Redesigning a two-helix minibinder against the CutA protein

A tryptophan on a surface strand is the most distinctive feature of this site: a broad, flat aromatic side chain with a tyrosine close by. Around it lie a lysine-bearing helix and several loops. The target is the divalent-cation tolerance protein CutA from Bacteria candidate phyla. Every structure and every outcome below is computed by a model that scores predicted interfaces; none is measured.

Target sequence: MTDKIVVLVTVPDQKTAETIANKLLKARLIACAQILPGLQSIYEWEGKVERSQEWLVILKSRSDAFETLSAKIQALHPYKVPQIVALPIERGHLPYLQWMDEVMGIPANRAE

Starting binder: PPHVPQTPEDRLENARNTIQLIINAVEEGKRTGDVKKAAFQVRFLSETVPIILEKVEAQLKAMQ

The two are predicted to dock like this:
């Protein structure tokens, strides 16, 4: 089990996705972001099936950064209850995981 | 509820929660002695508050 996570964020438009990704990168709260357009969200609300076009933002980060990055995403997000969900990275290619630590400013001799 | 916009009040609650996370980071740093981690967390969390306030200001101006 690694100390790395993948965070999934759903946003209503490209500009919001880019703003979140850029602000989190600048703050070194993530190692990288991937933005996928063409997300069709399907859900039930008040007895009706709703459909909407959204963007998926995939963030690569550390478990110990989640509360901080979540707070920043909430500040930037237009919705009251946005999807912000973390998935633990069980295993990863070690050089990639080490690269994540480097870009997030984690000293090599600390477990953060 | 999906796609419900944040009100200025919702955003101010996010600011309160962010300040609480800052308080928690300081308390944790004191408890553990890891002051470098605490300072790092405080720096990143404190940058969020101006963002929230800018959005609140913009919402108030749009009500004019």

In the starting model, the binder's N-terminal loop meets the target's Tyr43, Trp45, Tyr79 and Lys80. Its first helix reaches Lys80, Glu67 and the backbone near Ala75. Its second helix lies along the target's helix from Thr68 to Leu76. Each candidate below is compared with the reference, meaning the best design so far.

1. What happens when a larger aromatic replaces Phe40 on the binder's second helix, in the edit F40W? Predicted affinity increases greatly, and the candidate becomes the reference. Phe40 makes no steady contact with the target. Trp40 packs against the target's Leu29, Thr68, Ile106 and Pro107, and its side chain hydrogen-bonds to the backbone of Gly105. Binder Lys37 also gains a salt bridge with target Asp64. The larger ring probably helps by reaching a partly hydrophobic surface that phenylalanine leaves untouched.

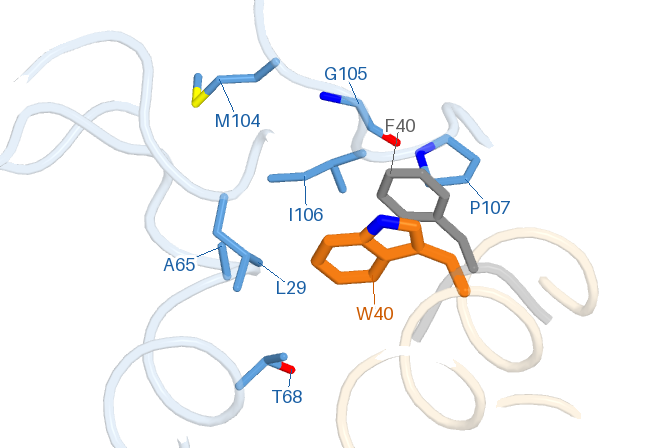
F40W in close-up, with the old side chain gray, the new one orange and target residues including Leu29, Gly105, Ile106 and Pro107 blue. Each close-up shows one of several predicted models, with close polar atoms joined by dashes; the text counts only contacts that most of the models share.

2. How does the reference respond to two edits together, P1G in the N-terminal loop and F44E on helix 2? Predicted affinity increases, so both edits are carried forward. Pro1 packs on the target's Trp45, and Gly1 loses that steady contact. Phe44 lies against Ala27, Leu29, Thr68 and Lys72; Glu44 keeps Thr68 and forms a salt bridge with Lys72. A charged side chain may suit this spot beside a lysine better than a phenyl ring does, but the pair alone cannot show which edit matters.

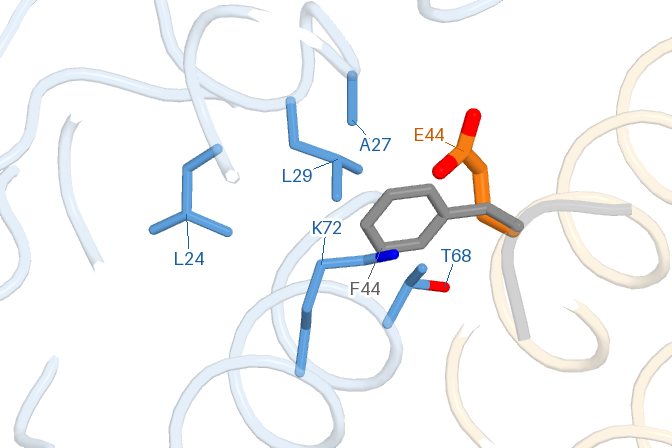
F44E in close-up, with the target's Ala27, Leu29, Thr68 and Lys72 among the residues drawn.

3. Can helix 2 take E47D and P50I at once? It can: predicted affinity increases, and this candidate is the new reference. Glu47 has only a marginal contact with the target's Lys72, whereas Asp47 forms a salt bridge with it. Neither Pro50 nor Ile50 touches the target steadily. Nearby, Thr48 now packs on Ala71 and Lys72, and Ile51 on Ala75, while Arg11 loses a hydrogen bond to the backbone of His77. Proline fits poorly within helices, so Ile50 may help by steadying this one, though the edits are not separated.

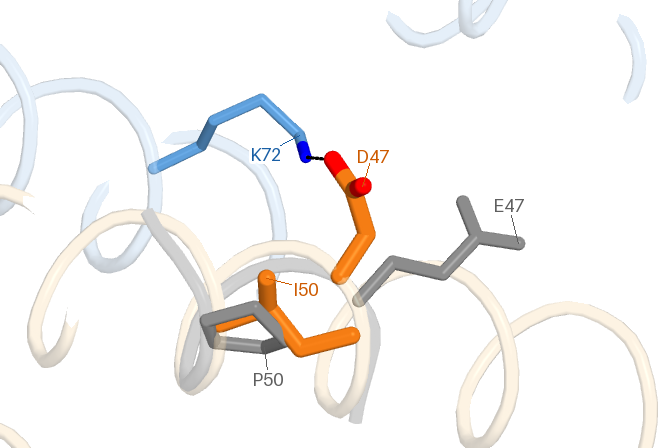
E47D and P50I in close-up, with the target's Lys72.

4. Does it matter which positive side chain sits at position 37 of helix 2, as tested by K37R? Predicted affinity is essentially unchanged, and the reference stands. Lys37 packs on the target's Asp64 and forms a salt bridge with it. Arg37 keeps the salt bridge but comes near Arg62, a like charge on the target. The retained opposite-charge pairing probably explains why so little changes.

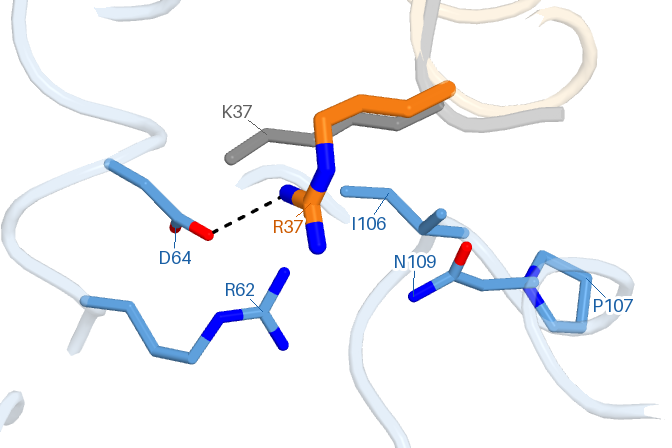
K37R in close-up, with the target's Arg62 and Asp64 among the residues drawn.

5. What if the charge at position 44 is reversed, with E44R? Predicted affinity holds level, and Glu44 stays in the reference. Glu44 packs on the target's Ala27 and pairs with Lys72. Arg44 gives up that pairing, hydrogen-bonds to the backbone of Ala27 and packs on Leu29. Elsewhere, Asp47 and Thr48 lose their polar contacts with Lys72, and Trp40 its packing on Gly105. The new contacts may offset the lost ones.

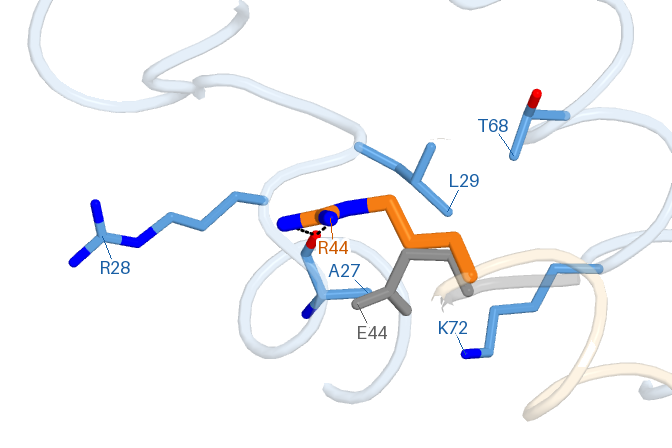
E44R in close-up, with the target's Ala27, Leu29 and Lys72 among the residues drawn.

6. Could a charged chain stand in for the tryptophan at position 40, in a candidate combining G1P and W40R? There is no real change in predicted affinity, and the reference is kept. Trp40 packs on the target's Leu29, Gly105 and Ile106. Arg40 replaces this with side-chain hydrogen bonds to the backbone of Met104 and Gly105. Residue 1 has only marginal contacts either way. Arginine's long, polar side chain may compensate here for the lost aromatic packing.

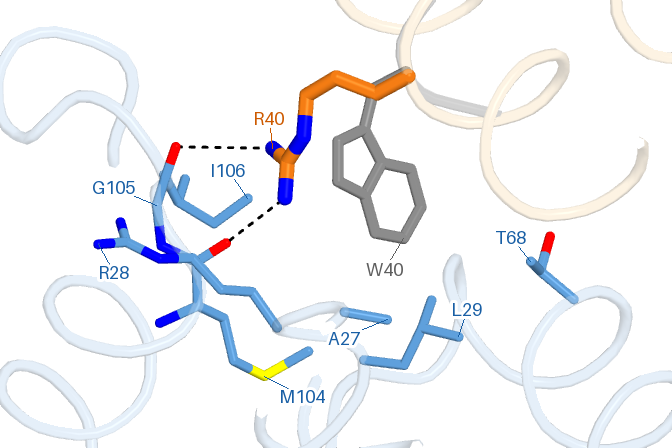
W40R in close-up, with the target's Leu29, Met104, Gly105 and Ile106 among the residues drawn.

7. What do Q6I, in the N-terminal loop, and D47Q, on helix 2, do together? Predicted affinity barely moves, and neither edit is adopted. The Gln6 side chain hydrogen-bonds to the target backbone at Gln74, His77 and Tyr79. Ile6 loses those bonds but keeps the backbone-to-backbone bond with Pro78 and packs on Pro78, Tyr79 and Lys80. Gln47, being uncharged, has no salt bridge with Lys72. Ile6's hydrophobic packing may make up for its missing polar contacts.

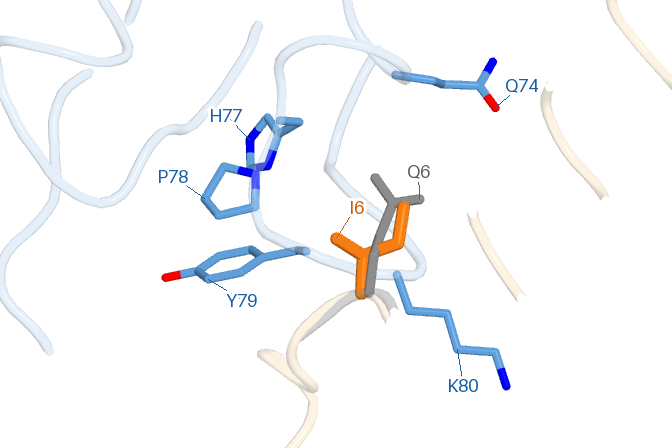
Q6I in close-up, with the target's Gln74, His77, Pro78, Tyr79 and Lys80.

8. Is a negative charge tolerated at position 4 of the N-terminal loop, when V4E is paired with G1P? Predicted affinity stays about the same, and so does the reference. Val4 and Glu4 both hold the target's Lys80 through a backbone-to-backbone hydrogen bond, while Pro1 packs on Trp45. Since the recorded contact at position 4 is made by the backbone, the side chain may matter little.

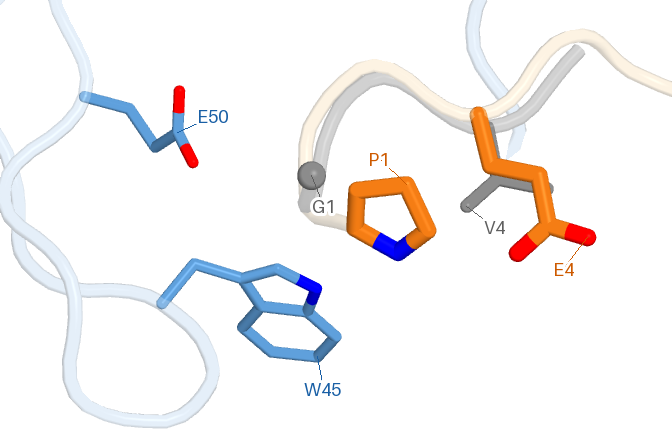
V4E and G1P in close-up, with the target's Trp45 and Glu50.

9. What does G1P do alone? It leaves predicted affinity much as it was, and Gly1 remains. Pro1 packs on the target's Trp45, where Gly1 has only a marginal contact; at the far end of helix 2, Lys55 loses its packing on Leu76. The extra contact at the flexible chain end may simply be worth little. This result also hints that F44E, rather than P1G, brought most of the earlier gain from that pair.

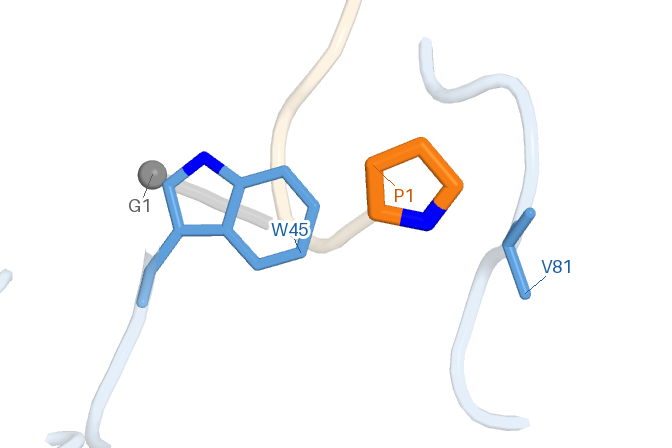
G1P in close-up, the old binder laid onto the new pose, with the target's Trp45 and Val81.

10. Does K36R, near the start of helix 2, change anything? Not noticeably: predicted affinity is flat and the reference holds. Lys36 and Arg36 both reach only the edge of the target's Pro107, and Lys55 again loses its packing on Leu76. Swapping one positive side chain for another at the margin would be expected to have little effect.

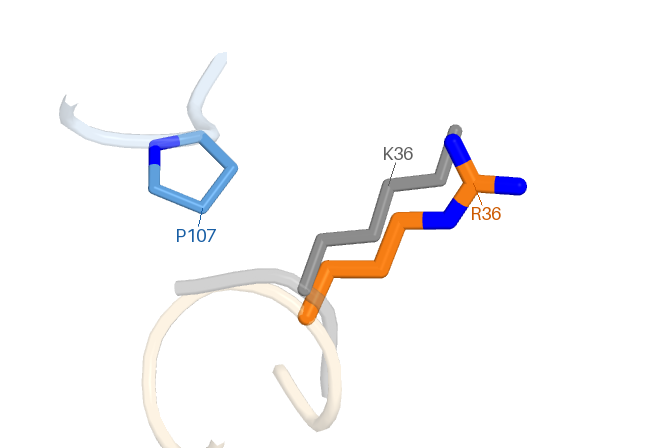
K36R in close-up, with the target's Pro107.

11. What follows from lengthening an acid on helix 1 and shortening a lysine on helix 2, with D10E and K37S? Predicted affinity decreases, and both edits are dropped. Glu10 keeps Asp10's packing and salt bridge with the target's Lys80. Ser37 loses all steady contact, including the salt bridge with Asp64. Trp40 also loses Gly105, while the backbone of Glu44 gains a hydrogen bond to Lys72. The missing charge at position 37 is a plausible cause, but the pair does not isolate it.

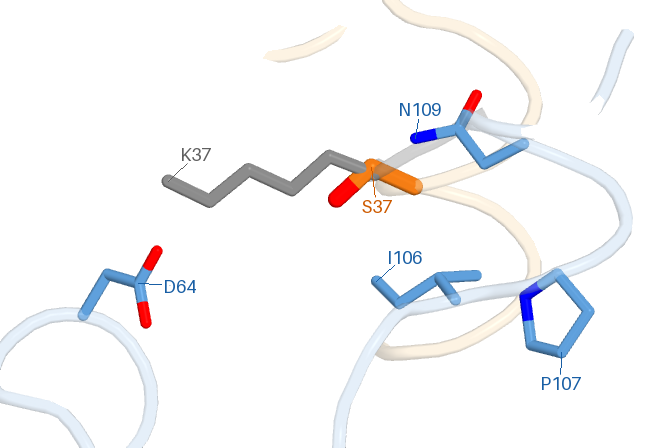
K37S in close-up, with the target's Asp64, Ile106, Pro107 and Asn109.

12. Can the hydrophobic contact at position 51 of helix 2 take an aromatic ring, in I51F? Predicted affinity decreases, and Ile51 is retained. Both side chains pack on the target's Ala75 and Leu76, so the direct contacts do not explain the drop. Around them, Thr48 loses its packing on Lys72 and Lys55 its packing on Leu76. The bulkier ring may fit this close helix-to-helix surface less well.

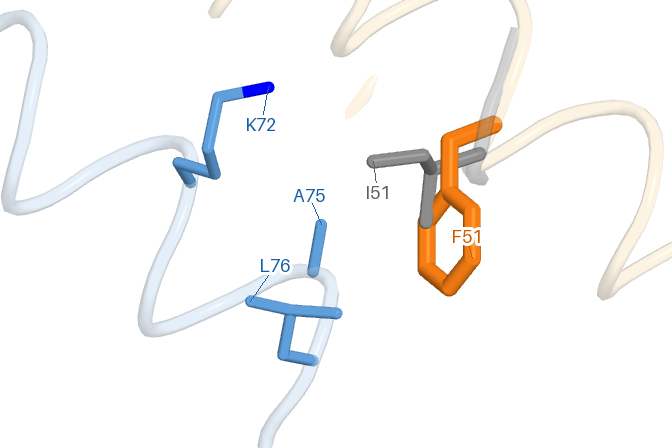
I51F in close-up, with the target's Lys72, Ala75 and Leu76.

13. How does helix 1 fare with R11G and T18M? Predicted affinity decreases sharply, and the reference is unchanged. The Arg11 side chain hydrogen-bonds to the backbone of the target's Ala75; Gly11 has no side chain to do so. Met18 gains packing on Ala71, and Lys55 gains hydrogen bonds to the backbone of Ala75 and His77. Meanwhile Lys37, Trp40 and Thr48 each lose packing. The loss of Arg11 is a reasonable suspect, though Met18 cannot be ruled out.

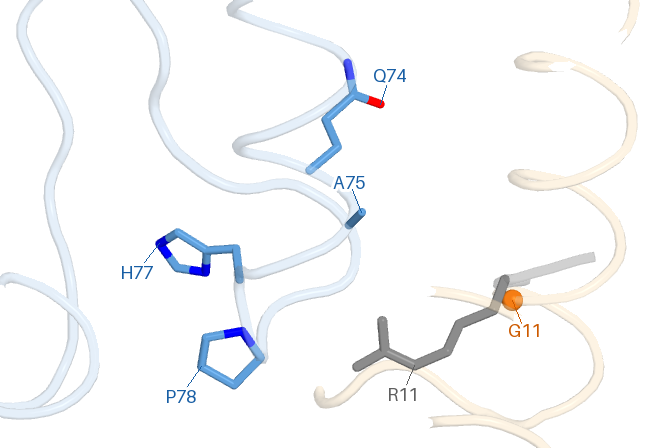
R11G in close-up, with the target's Gln74, Ala75, His77 and Pro78.

14. What becomes of helix 2 under E44K with K55V? Predicted affinity decreases sharply, and neither edit is kept. Lys44 loses the salt bridge with the target's Lys72, packs on Ala27 and Thr68, and hydrogen-bonds to the backbone of Ala27. Val55 loses Lys55's packing on Leu76 and only grazes Ala75. Asp47 and Thr48 lose polar contacts with Lys72, yet E44R loses the same ones at no clear cost. The contacts therefore do not settle the cause.

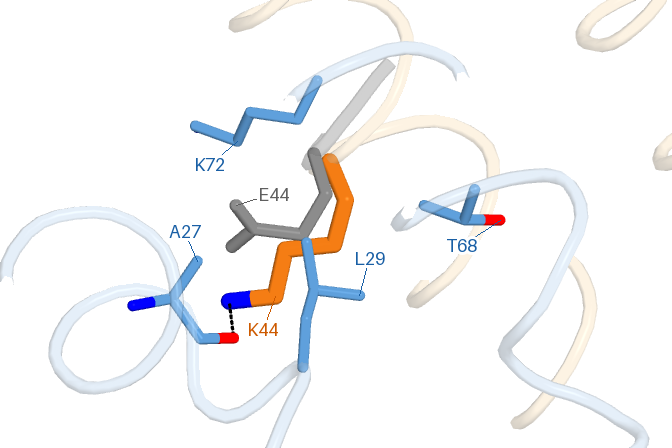
E44K in close-up, with the target's Ala27, Leu29, Thr68 and Lys72.

15. Does position 2, in the N-terminal loop, need its proline, as P2G asks? Predicted affinity is practically unaltered, and Pro2 stays. Pro2 packs on the target's Tyr43 and Trp45, while Gly2 only skims them. This small patch of packing may contribute little to the predicted binding.

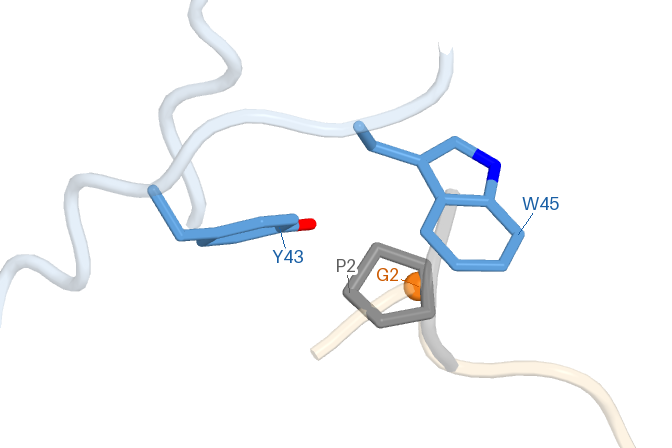
P2G in close-up, with the target's Tyr43 and Trp45.

16. What if alanine takes position 2 while helix 2 receives a new positive charge, with P2A and Q41K? Predicted affinity remains about level, and the reference survives. Ala2 still packs on the target's Tyr43 and Trp45, and position 41 stays marginal to Asp64 and Thr68. Trp40 gains a side-chain hydrogen bond to the backbone of Ala27 but loses Gly105, and Lys37 loses its packing on Asp64. Alanine's small hydrophobic side chain seems sufficient at position 2.

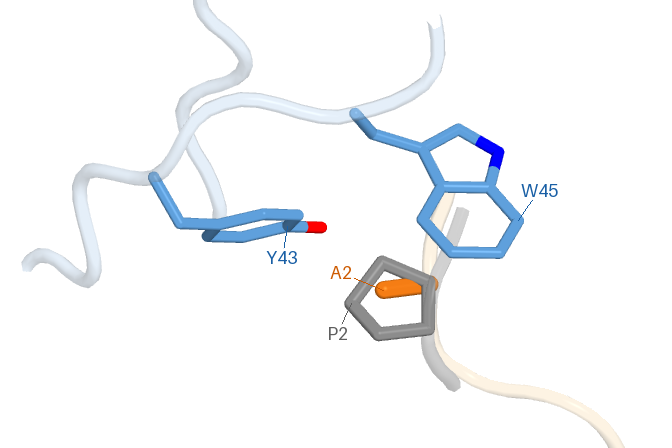
P2A in close-up, with the target's Tyr43 and Trp45.

The overall best design therefore carries P1G, F40W, F44E, E47D and P50I. Its predicted affinity is far higher than the starting design's, and the model is confident of its interface.

Final binder: GPHVPQTPEDRLENARNTIQLIINAVEEGKRTGDVKKAAWQVRELSDTVIIILEKVEAQLKAMQ

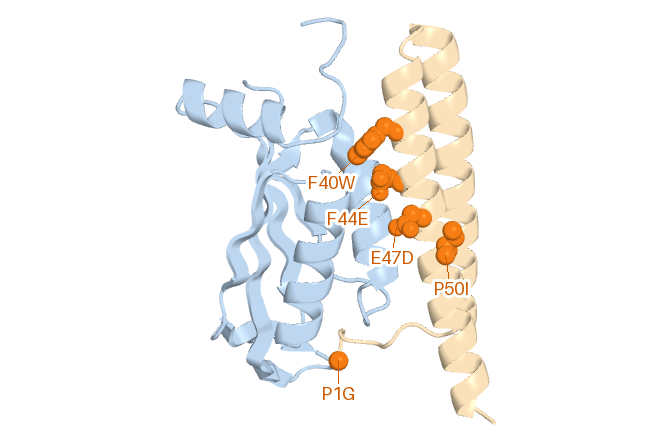
The whole final complex, with the target pale blue, the binder pale orange and the side chains that differ from the start as orange spheres.

What does this target want from a binder? The predictions favor a long side chain at position 40 that reaches the loop around Gly105: tryptophan gives a large gain over phenylalanine, and arginine, tested alongside G1P, does about as well. At position 37 they favor a positive charge facing Asp64; lysine and arginine are equivalent, while serine appears in a weaker pair. At position 44, beside Lys72, glutamate is the safe choice and arginine is tolerated, while lysine is in doubt because it was tried only with K55V.

Position 51 favors isoleucine against Ala75 and Leu76, and phenylalanine is best avoided. Arg11 is worth keeping for its hydrogen bond to the target backbone, although its removal was tested only together with T18M. Aspartate at 47 can pair with Lys72, but glutamine beside Q6I costs nothing clear, so that salt bridge may not be essential.

The N-terminal loop is more forgiving. Positions 1 and 2 accept small residues beside Tyr43 and Trp45, and position 4 appears to work mainly through its backbone. The broader lesson is to match charge and size to the target's helix and the Gly105 loop, and not to assume that every added contact improves predicted affinity.